Side-chain substitutions at a nanobody interface with a MarR-family regulator

The target was a MarR-family DNA-binding transcriptional regulator from Laceyella: MDDGKIGEHLLRLVQLYRDGLYLYHQTLQCQYKEMGLTMLQAKIIHLLKRDGPQPLGQVSRRLDMPNSSLSEIVDRLEDRGLLCRERDQKDRRVVRVHLSPACLKRLEALEEREVQMLRQMWPHAELDDILLLTEKLSRFVKILSKTIDKGVTVR

The starting binder was a nanobody of 124 residues: QVQLVESGGGLVQAGDSLRVSCAGSGFDIGRYSMGWFRQAPGKEREFVASISYSGYTYYADSVRGRFTISRDNAESMMYLQMNSLKPEDTAVYYCAATVAWRLRLTREGQFYYWGQGTQVTVSS

This is the structural model for those sequences.
């Protein structure tokens, strides 16, 4: 039946998506190691890259880490020019952290290198093939986001 | 230096349409998620719409179905098409940009860069 065949292809799509997430994670780990970051420092940078500026207490909760331990690591990242601290304008007891301009520039450079590596690994790619893939992936992302809209909790 | 400049605001009547624009310079807009926020007199700045770097859009309930956010990375532009405007849409509209890649970016604290704002006034 067509329903069974659709189910099989949807399963393959899910499997390919998971493979893609695994490969992306490996790429990120290599990039952060190249930046000279420890595993924990990389987690902090990644969290701020993903979610944007946020209170230090929120980072502490997301990483399940005591405030004092996190504060020491943030000190080191700030000393390296990768993070900035500032007090929240509405509640001065709240310390916010964000990526520094220098860190943002380095992350942009890493992304450009990723694009260049794709060019090297896909030297015969035609623009039309890239555009088609982009369109189909865009549709898939929209479908996945509807799962979130129906009340699936995402951590 | 990263700069965002809004334009296209003005005075319109209720029911009219208006498009505001945001020009980005000093960075590759295609590597950023972008958003529109607005601030009415005497009120806090509130979320209007966001568009991720990959094109995913999200809207505040008050504007869903009437407003459309879009981007043109080649021209370094982001747009907000506002249809069926109401007097309560009167505000200064700000564009904003962030490196954050979360699909639903709705809080102003998540954004690194901000424009100066453009005034939209909707008369009854």
């Amino acid at each position: 039946m067509d329903d069974g065949k659709i189910g099989e292809h949807l399963l393959r799509l899910v499997q390919l998506y998971r493979d893609g997430l695994y490969l992306y994670h490996q790429t990120l780990q290599c990039q952060y190691k190249e930046m000279g970051l420890t595993m924990l420092q990389a987690k902090i940078i990644h969290l701020l890259k993903r979610d944007g500026p946020q209170p230090l207490g929120q980072v502490s909760r997301r990483l399940d880490m005591p405030n004092s331990s996190l504060s020491e690591i943030v000190d080191r990242l700030e000393d390296r020019g990768l993070l900035c601290r500032e007090r929240d304008q509405k509640d001065r007891r709240v310390v916010r952290v964000h990526l520094s301009p220098a860190c943002l520039k380095r992350l942009e450079a890493l992304e450009e290198r990723e694009v260049q590596m794709l060019r090297q690994m896909w030297p015969h790619a035609e623009l039309d093939d890239i555009l088609l893939l982009t369109e189909k992936l865009s549709r898939f992302v929209k479908i996945l986001s509807k799962t979130i809209d129906k009340g699936v909790t995402v951590r | 230096q990263v700069q965002l400049v809004e334009s296209g605001g003005g005075l319109v009547q209720a029911g009219d349409s208006l498009r505001v624009s945001c020009a980005g310079s000093g960075f590759d807009i295609g590597r950023y998620s972008m958003g529109w926020f607005r601030q009415a007199p005497g009120k806090e700045r509130e979320f209007v719409a966001s568009i991720s770097y990959s094109g995913y859009t999200y809207y505040a309930d008050s504007v869903r179905g009437r407003f459309t956010i879009s981007r043109d990375n080649a021209e370094s532009m982001m747009y907000l098409q506002m249809n069926s405007l109401k007097p309560e849409d009167t505000a200064v509209y700000y564009c904003a940009a962030t490196v954050a890649w979360r699909l639903r970016l709705t809080r102003e604290g998540q954004f690194y860069y901000w424009g100066q704002g453009t005034q939209v006034t909707v008369s009854s």

Residues are numbered sequentially along each chain, without an antibody numbering scheme. The target site comprised a helix end and loop from Lys49 to Pro53, a strand bearing Arg96, His98 and Leu99, and helical surfaces from Leu104 to Glu112 and from Val141 to Asp149. The nanobody engaged it mainly through CDR3. All structures and effects on binding described here were computed by a predictive model, and none was measured in a laboratory.

The first candidate combined Y56E and Y113F. Binder Tyr56, in CDR2, had rested against target Ser145, while Tyr113, in CDR3, grazed target Leu104. Predicted binding was far weaker, and the nanobody could not be placed reliably. Exchanging a ring for a charge at position 56 may have cost packing, although the substitutions were not separated.

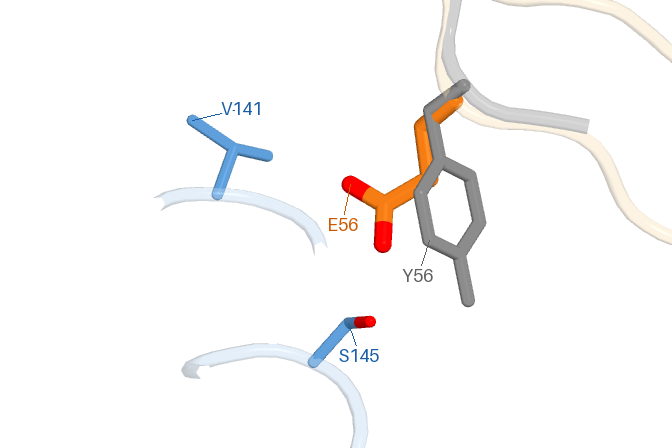
Y56E overlaid on the earlier pose near target Val141 and Ser145, with the old side chain gray, the new one orange and target residues blue. The close-ups each come from a single predicted structure, whose polar contacts are dashed; the text follows the consensus of the predictions, so the two can differ.

L103F and Y113T altered CDR3, where Leu103 lay against target Val141 and Tyr113 skimmed target Leu104. This candidate was predicted to bind far worse. No dependable pose emerged, so crowding by the larger phenylalanine remained only a possibility.

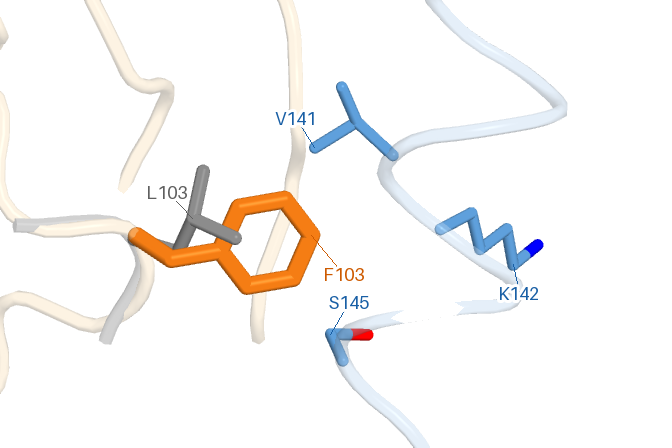
L103F beside target Val141, Lys142 and Ser145.

D28E lengthened a CDR1 residue with no steady target contact, and Y56S removed the ring beside target Ser145. Predicted affinity was much lower. The binding geometry was uncertain, but a second loss with a polar, nonaromatic residue at position 56 suggested that the ring mattered.

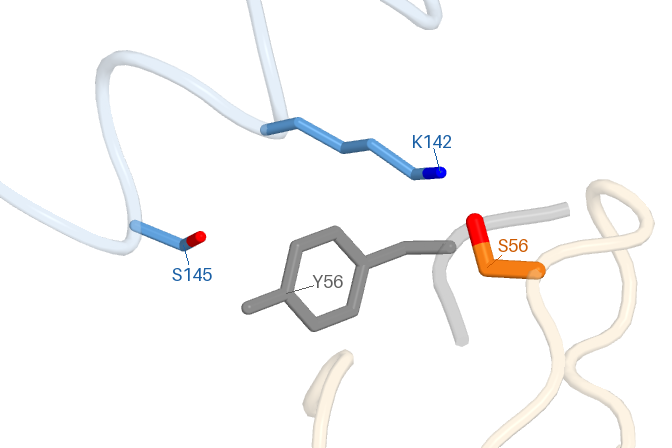
Y56S beside target Lys142 and Ser145.

R102M and G109N came next, both in CDR3. Binder Arg102 had formed a salt bridge with target Asp51 and a backbone hydrogen bond with target Arg50, while the Gly109 backbone bonded to target Arg96. The pair was predicted to impair binding severely and gave no reliable complex. Losing the salt bridge may have outweighed any relief of repulsion from nearby target Arg50 and Arg62.

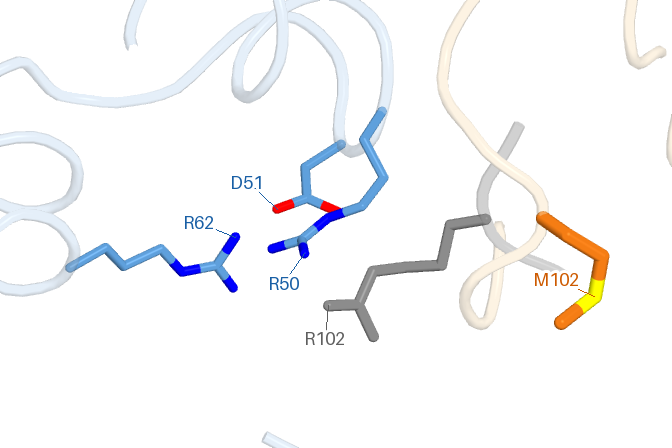
R102M overlaid on the earlier pose, with target Arg50, Asp51 and Arg62.

Y56Q again replaced the ring against target Ser145, alongside W101Y in CDR3. Binder Trp101 had contacted target His46, Lys49 and Arg50, bonding backbone to backbone with Arg50. Predicted binding was much weaker. With no trustworthy pose, the loss of the ring at 56 was a plausible cause, and the role of Tyr101 stayed unresolved.

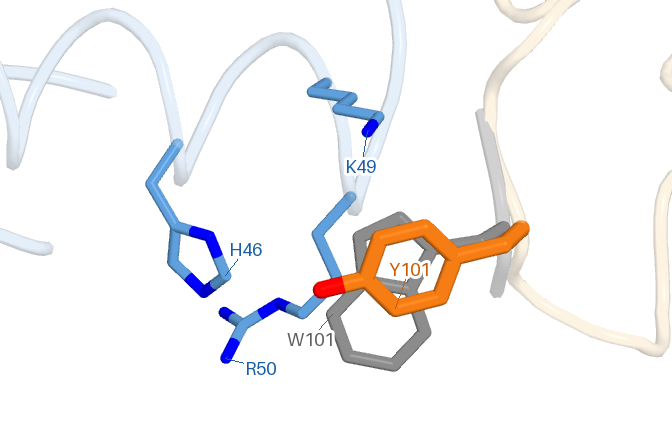
W101Y beside target His46, Lys49 and Arg50.

D28G, at the noncontacting CDR1 position, accompanied R104S in CDR3. Binder Arg104 had hydrogen-bonded to the backbone of target Ser145 and paired with target Asp149. The candidate was predicted to bind worse. Its placement was uncertain, but serine cannot form that salt bridge, which probably contributed.

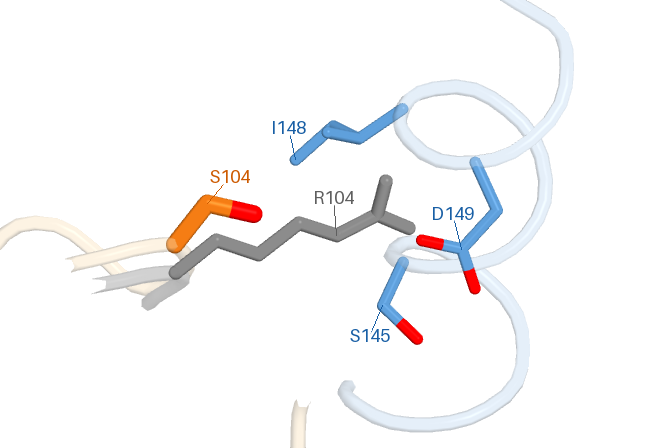
R104S beside target Ser145, Ile148 and Asp149.

D28M changed the same CDR1 residue, and G109T replaced the glycine whose backbone met target Arg96. Together they were predicted to weaken binding greatly. No convincing pose was found; a branched side chain may have disfavored a loop conformation accessible to glycine.

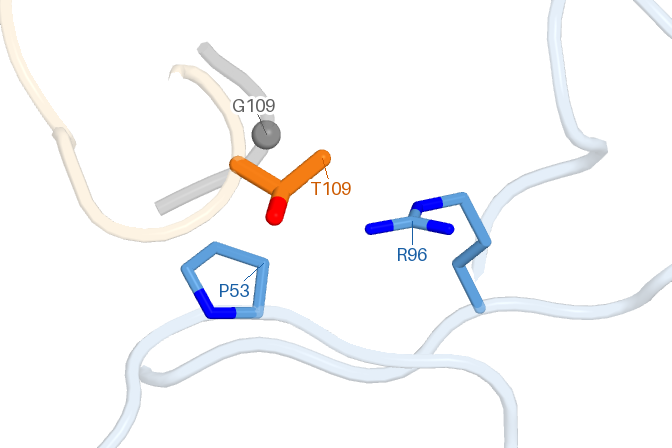
G109T beside target Pro53 and Arg96.

G109R revisited that glycine, together with Y112H. Binder Tyr112, in CDR3, had lain against target Pro53, His98 and Leu104 and hydrogen-bonded to the backbone of target Leu99. Predicted affinity was lower. Arg109 kept the backbone bond and leaned on target Arg96, bringing like charges together, while His112 retained only target Pro53. Elsewhere, binder Arg104 gained a hydrogen bond to target Ser145, and binder Arg31 lost its salt bridge to target Glu108. Repulsion and reduced packing could both have contributed.

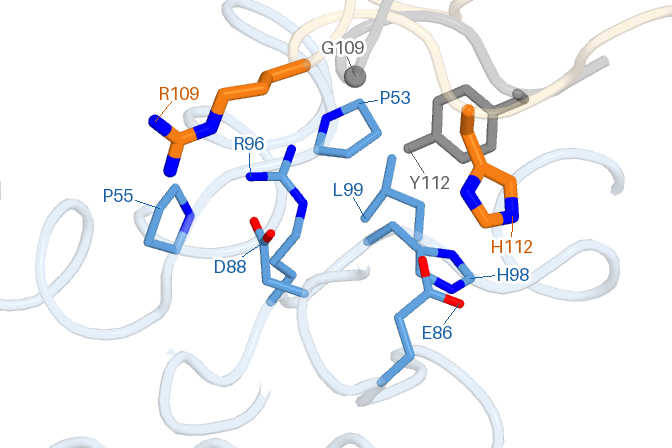
Y112H and G109R, with target residues including Pro53, Arg96, His98 and Leu99.

D28N and F111I involved peripheral residues: binder Asp28 had no stable partner, and Phe111, in CDR3, only brushed target Pro53. The pair was predicted to impair binding. Ile111 still brushed that proline, Asn28 grazed target Glu108, and binder Tyr113 settled against target Leu104. Binder Arg102 lost both its backbone bond and its charge proximity to target Arg50. The substituted residues' own contacts did not explain the result, so an indirect effect on CDR3 was possible.

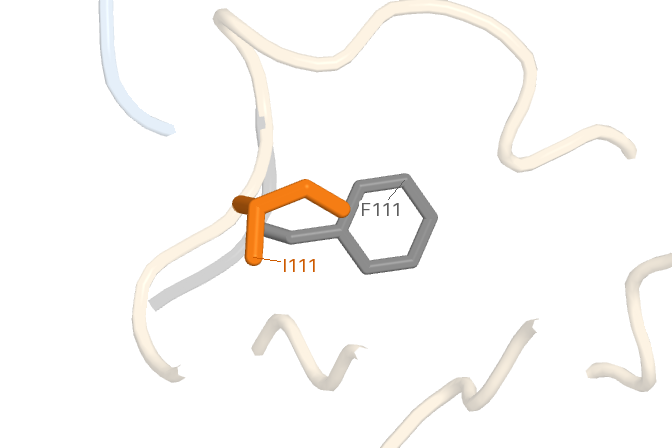
F111I, with no target residue near enough to be drawn.

Q110N shortened a CDR3 residue that lightly touched target Asp51, Gly52 and Pro53, while Y112H again replaced the tyrosine reaching the target strand. Predicted binding was far weaker, with no well-defined pose. The loss exceeded that of the earlier His112 candidate, hinting that glutamine's length mattered at 110.

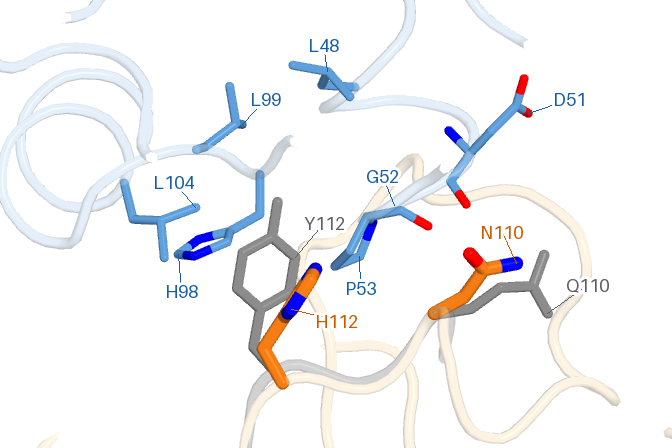
Y112H and Q110N overlaid on the earlier pose, with target residues including Asp51, Pro53, His98 and Leu104.

Y56F and V99Y were made in the starting sequence, still the best design so far. Binder Tyr56 contacted target Ser145, and Val99, in CDR3, contacted target Leu104. This candidate was predicted to bind better, and both substitutions were carried forward. In a shifted pose, Phe56 met target Ser138, Val141 and Lys142. Tyr99 nestled among target Lys49, Gly52, Pro53, Leu99 and Leu104, hydrogen-bonding through its backbone to Lys49 and through its side chain to the Leu99 backbone. Tyrosine plausibly filled space that valine could not, while phenylalanine preserved a ring against the helix.

With the shift, binder Trp101 exchanged packing against target Arg50 for target Leu28, and binder Tyr112 gained a hydrogen bond to target His98. Binder Arg31 lost its salt bridge to target Glu108, and binder Leu103 loosened from target Val141.

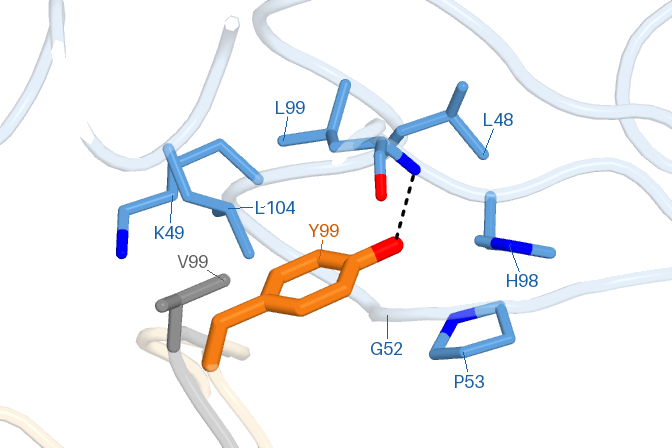
V99Y among target Leu48, Lys49, Gly52, Pro53, His98, Leu99 and Leu104.

On this new background, L103M and Q110N changed binder residues that only skimmed target Val141 and the Asp51 to Pro53 stretch, respectively. Predicted affinity was much lower, and no reliable pose remained. Such light contacts did not account for the loss, although both positions had figured in earlier unfavorable pairs.

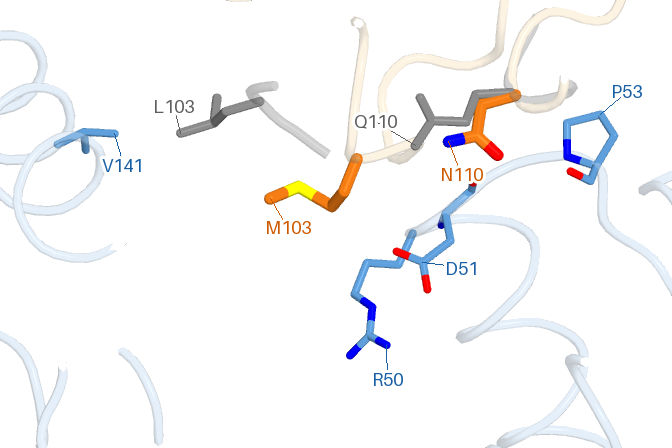
L103M and Q110N overlaid on the earlier pose, with target Arg50, Asp51, Pro53 and Val141.

W101S and R107G removed two large CDR3 side chains. Binder Trp101 had touched target Leu28 and Lys49 and made backbone hydrogen bonds with target Lys49 and Arg50; Arg107 had no consistent contact. The substitutions were predicted to strengthen binding, giving a new best design so far. Ser101 preserved the backbone bonds and added a side-chain bond to the target Lys49 backbone, while binder Gln110 gained one to the target Asp51 backbone. Backbone pairing thus seemed more important than bulk at 101, though R107G may have shared in the gain.

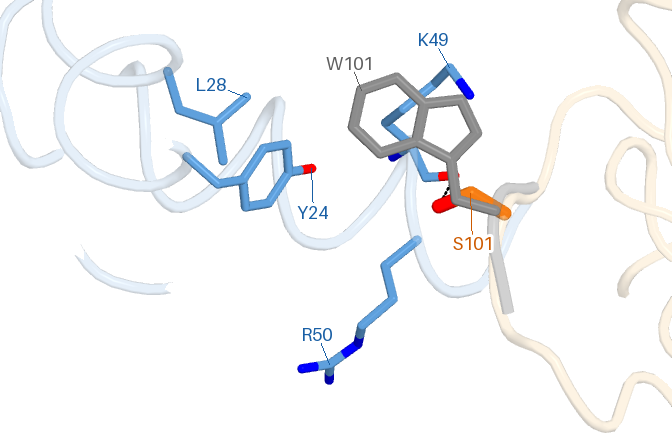
W101S beside target Tyr24, Leu28, Lys49 and Arg50.

R31Y and Y99N followed. Binder Arg31, in CDR1, by then formed salt bridges with target Glu108, Glu111 and Glu112, and Tyr99 held its niche, now also touching target His98. The candidate was predicted to bind far worse than the best design so far. The pose shifted, with Tyr31 lying against target Glu108 and Glu111 and hydrogen-bonding to Glu112. Asn99 retained only the backbone bond to target Lys49 and packing against target Leu104. Lost charge pairing and an underfilled niche were both likely causes.

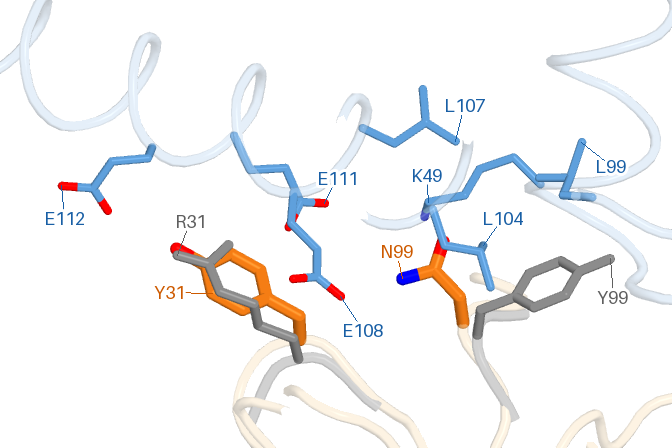
Y99N and R31Y, with target residues including Lys49, Leu104, Glu108, Glu111 and Glu112.

Y53I and Y112G replaced two binder tyrosines. Tyr53, in CDR2, had grazed target Lys49, while Tyr112 rested on target Pro53 and His98 and hydrogen-bonded to the latter. Predicted affinity was higher, and both substitutions were kept. Ile53 still grazed the lysine and Gly112 had no steady partner, so the contacts did not explain the gain. Tyr99 may have made the ring at 112 dispensable by covering the same surface, support that the His112 candidates had lacked.

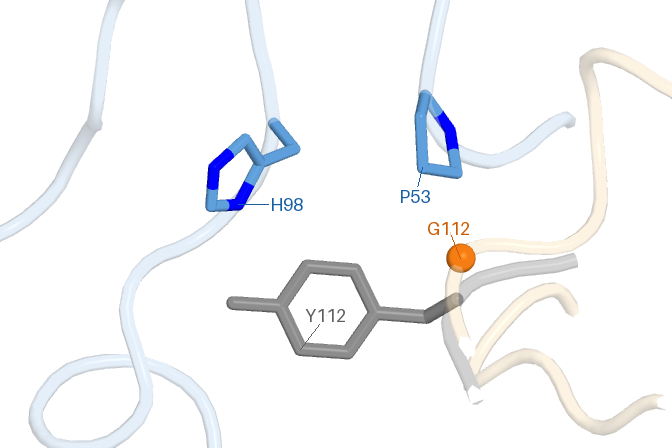
Y112G beside target Pro53 and His98.

The best design overall carried Y53I, Y56F, V99Y, W101S, R107G and Y112G. Its interface was modelled with confidence, and it was predicted to bind far better than the start.

Its sequence was: QVQLVESGGGLVQAGDSLRVSCAGSGFDIGRYSMGWFRQAPGKEREFVASISISGFTYYADSVRGRFTISRDNAESMMYLQMNSLKPEDTAVYYCAATYASRLRLTGEGQFGYWGQGTQVTVSS

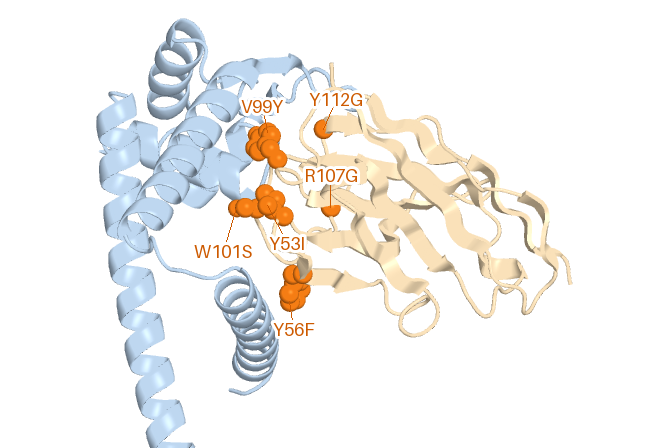
The final complex, with the target pale blue, the binder pale orange and side chains that differ from the start as orange spheres.

Because substitutions came in pairs, preferences at single positions remained inferences. The predictions favored a tyrosine at binder position 99, packed among target Pro53, His98 and Leu104 and bonded to the Leu99 backbone, and an aromatic ring at 56 against target Val141, Lys142 and Ser145. They favored backbone pairing of positions 101 and 102 with target Lys49 and Arg50, for which serine sufficed at 101. They also favored binder arginines facing target acids: Arg31 at Glu108 and Glu111, Arg102 at Asp51, and Arg104 at Asp149. Candidates fared worse when they removed those charges, put polar nonaromatic residues at 56 or 99, replaced binder Leu103 or Gly109, or shortened binder Gln110, whereas large side chains at 101, 107 and 112 appeared unnecessary with Phe56 and Tyr99 in place.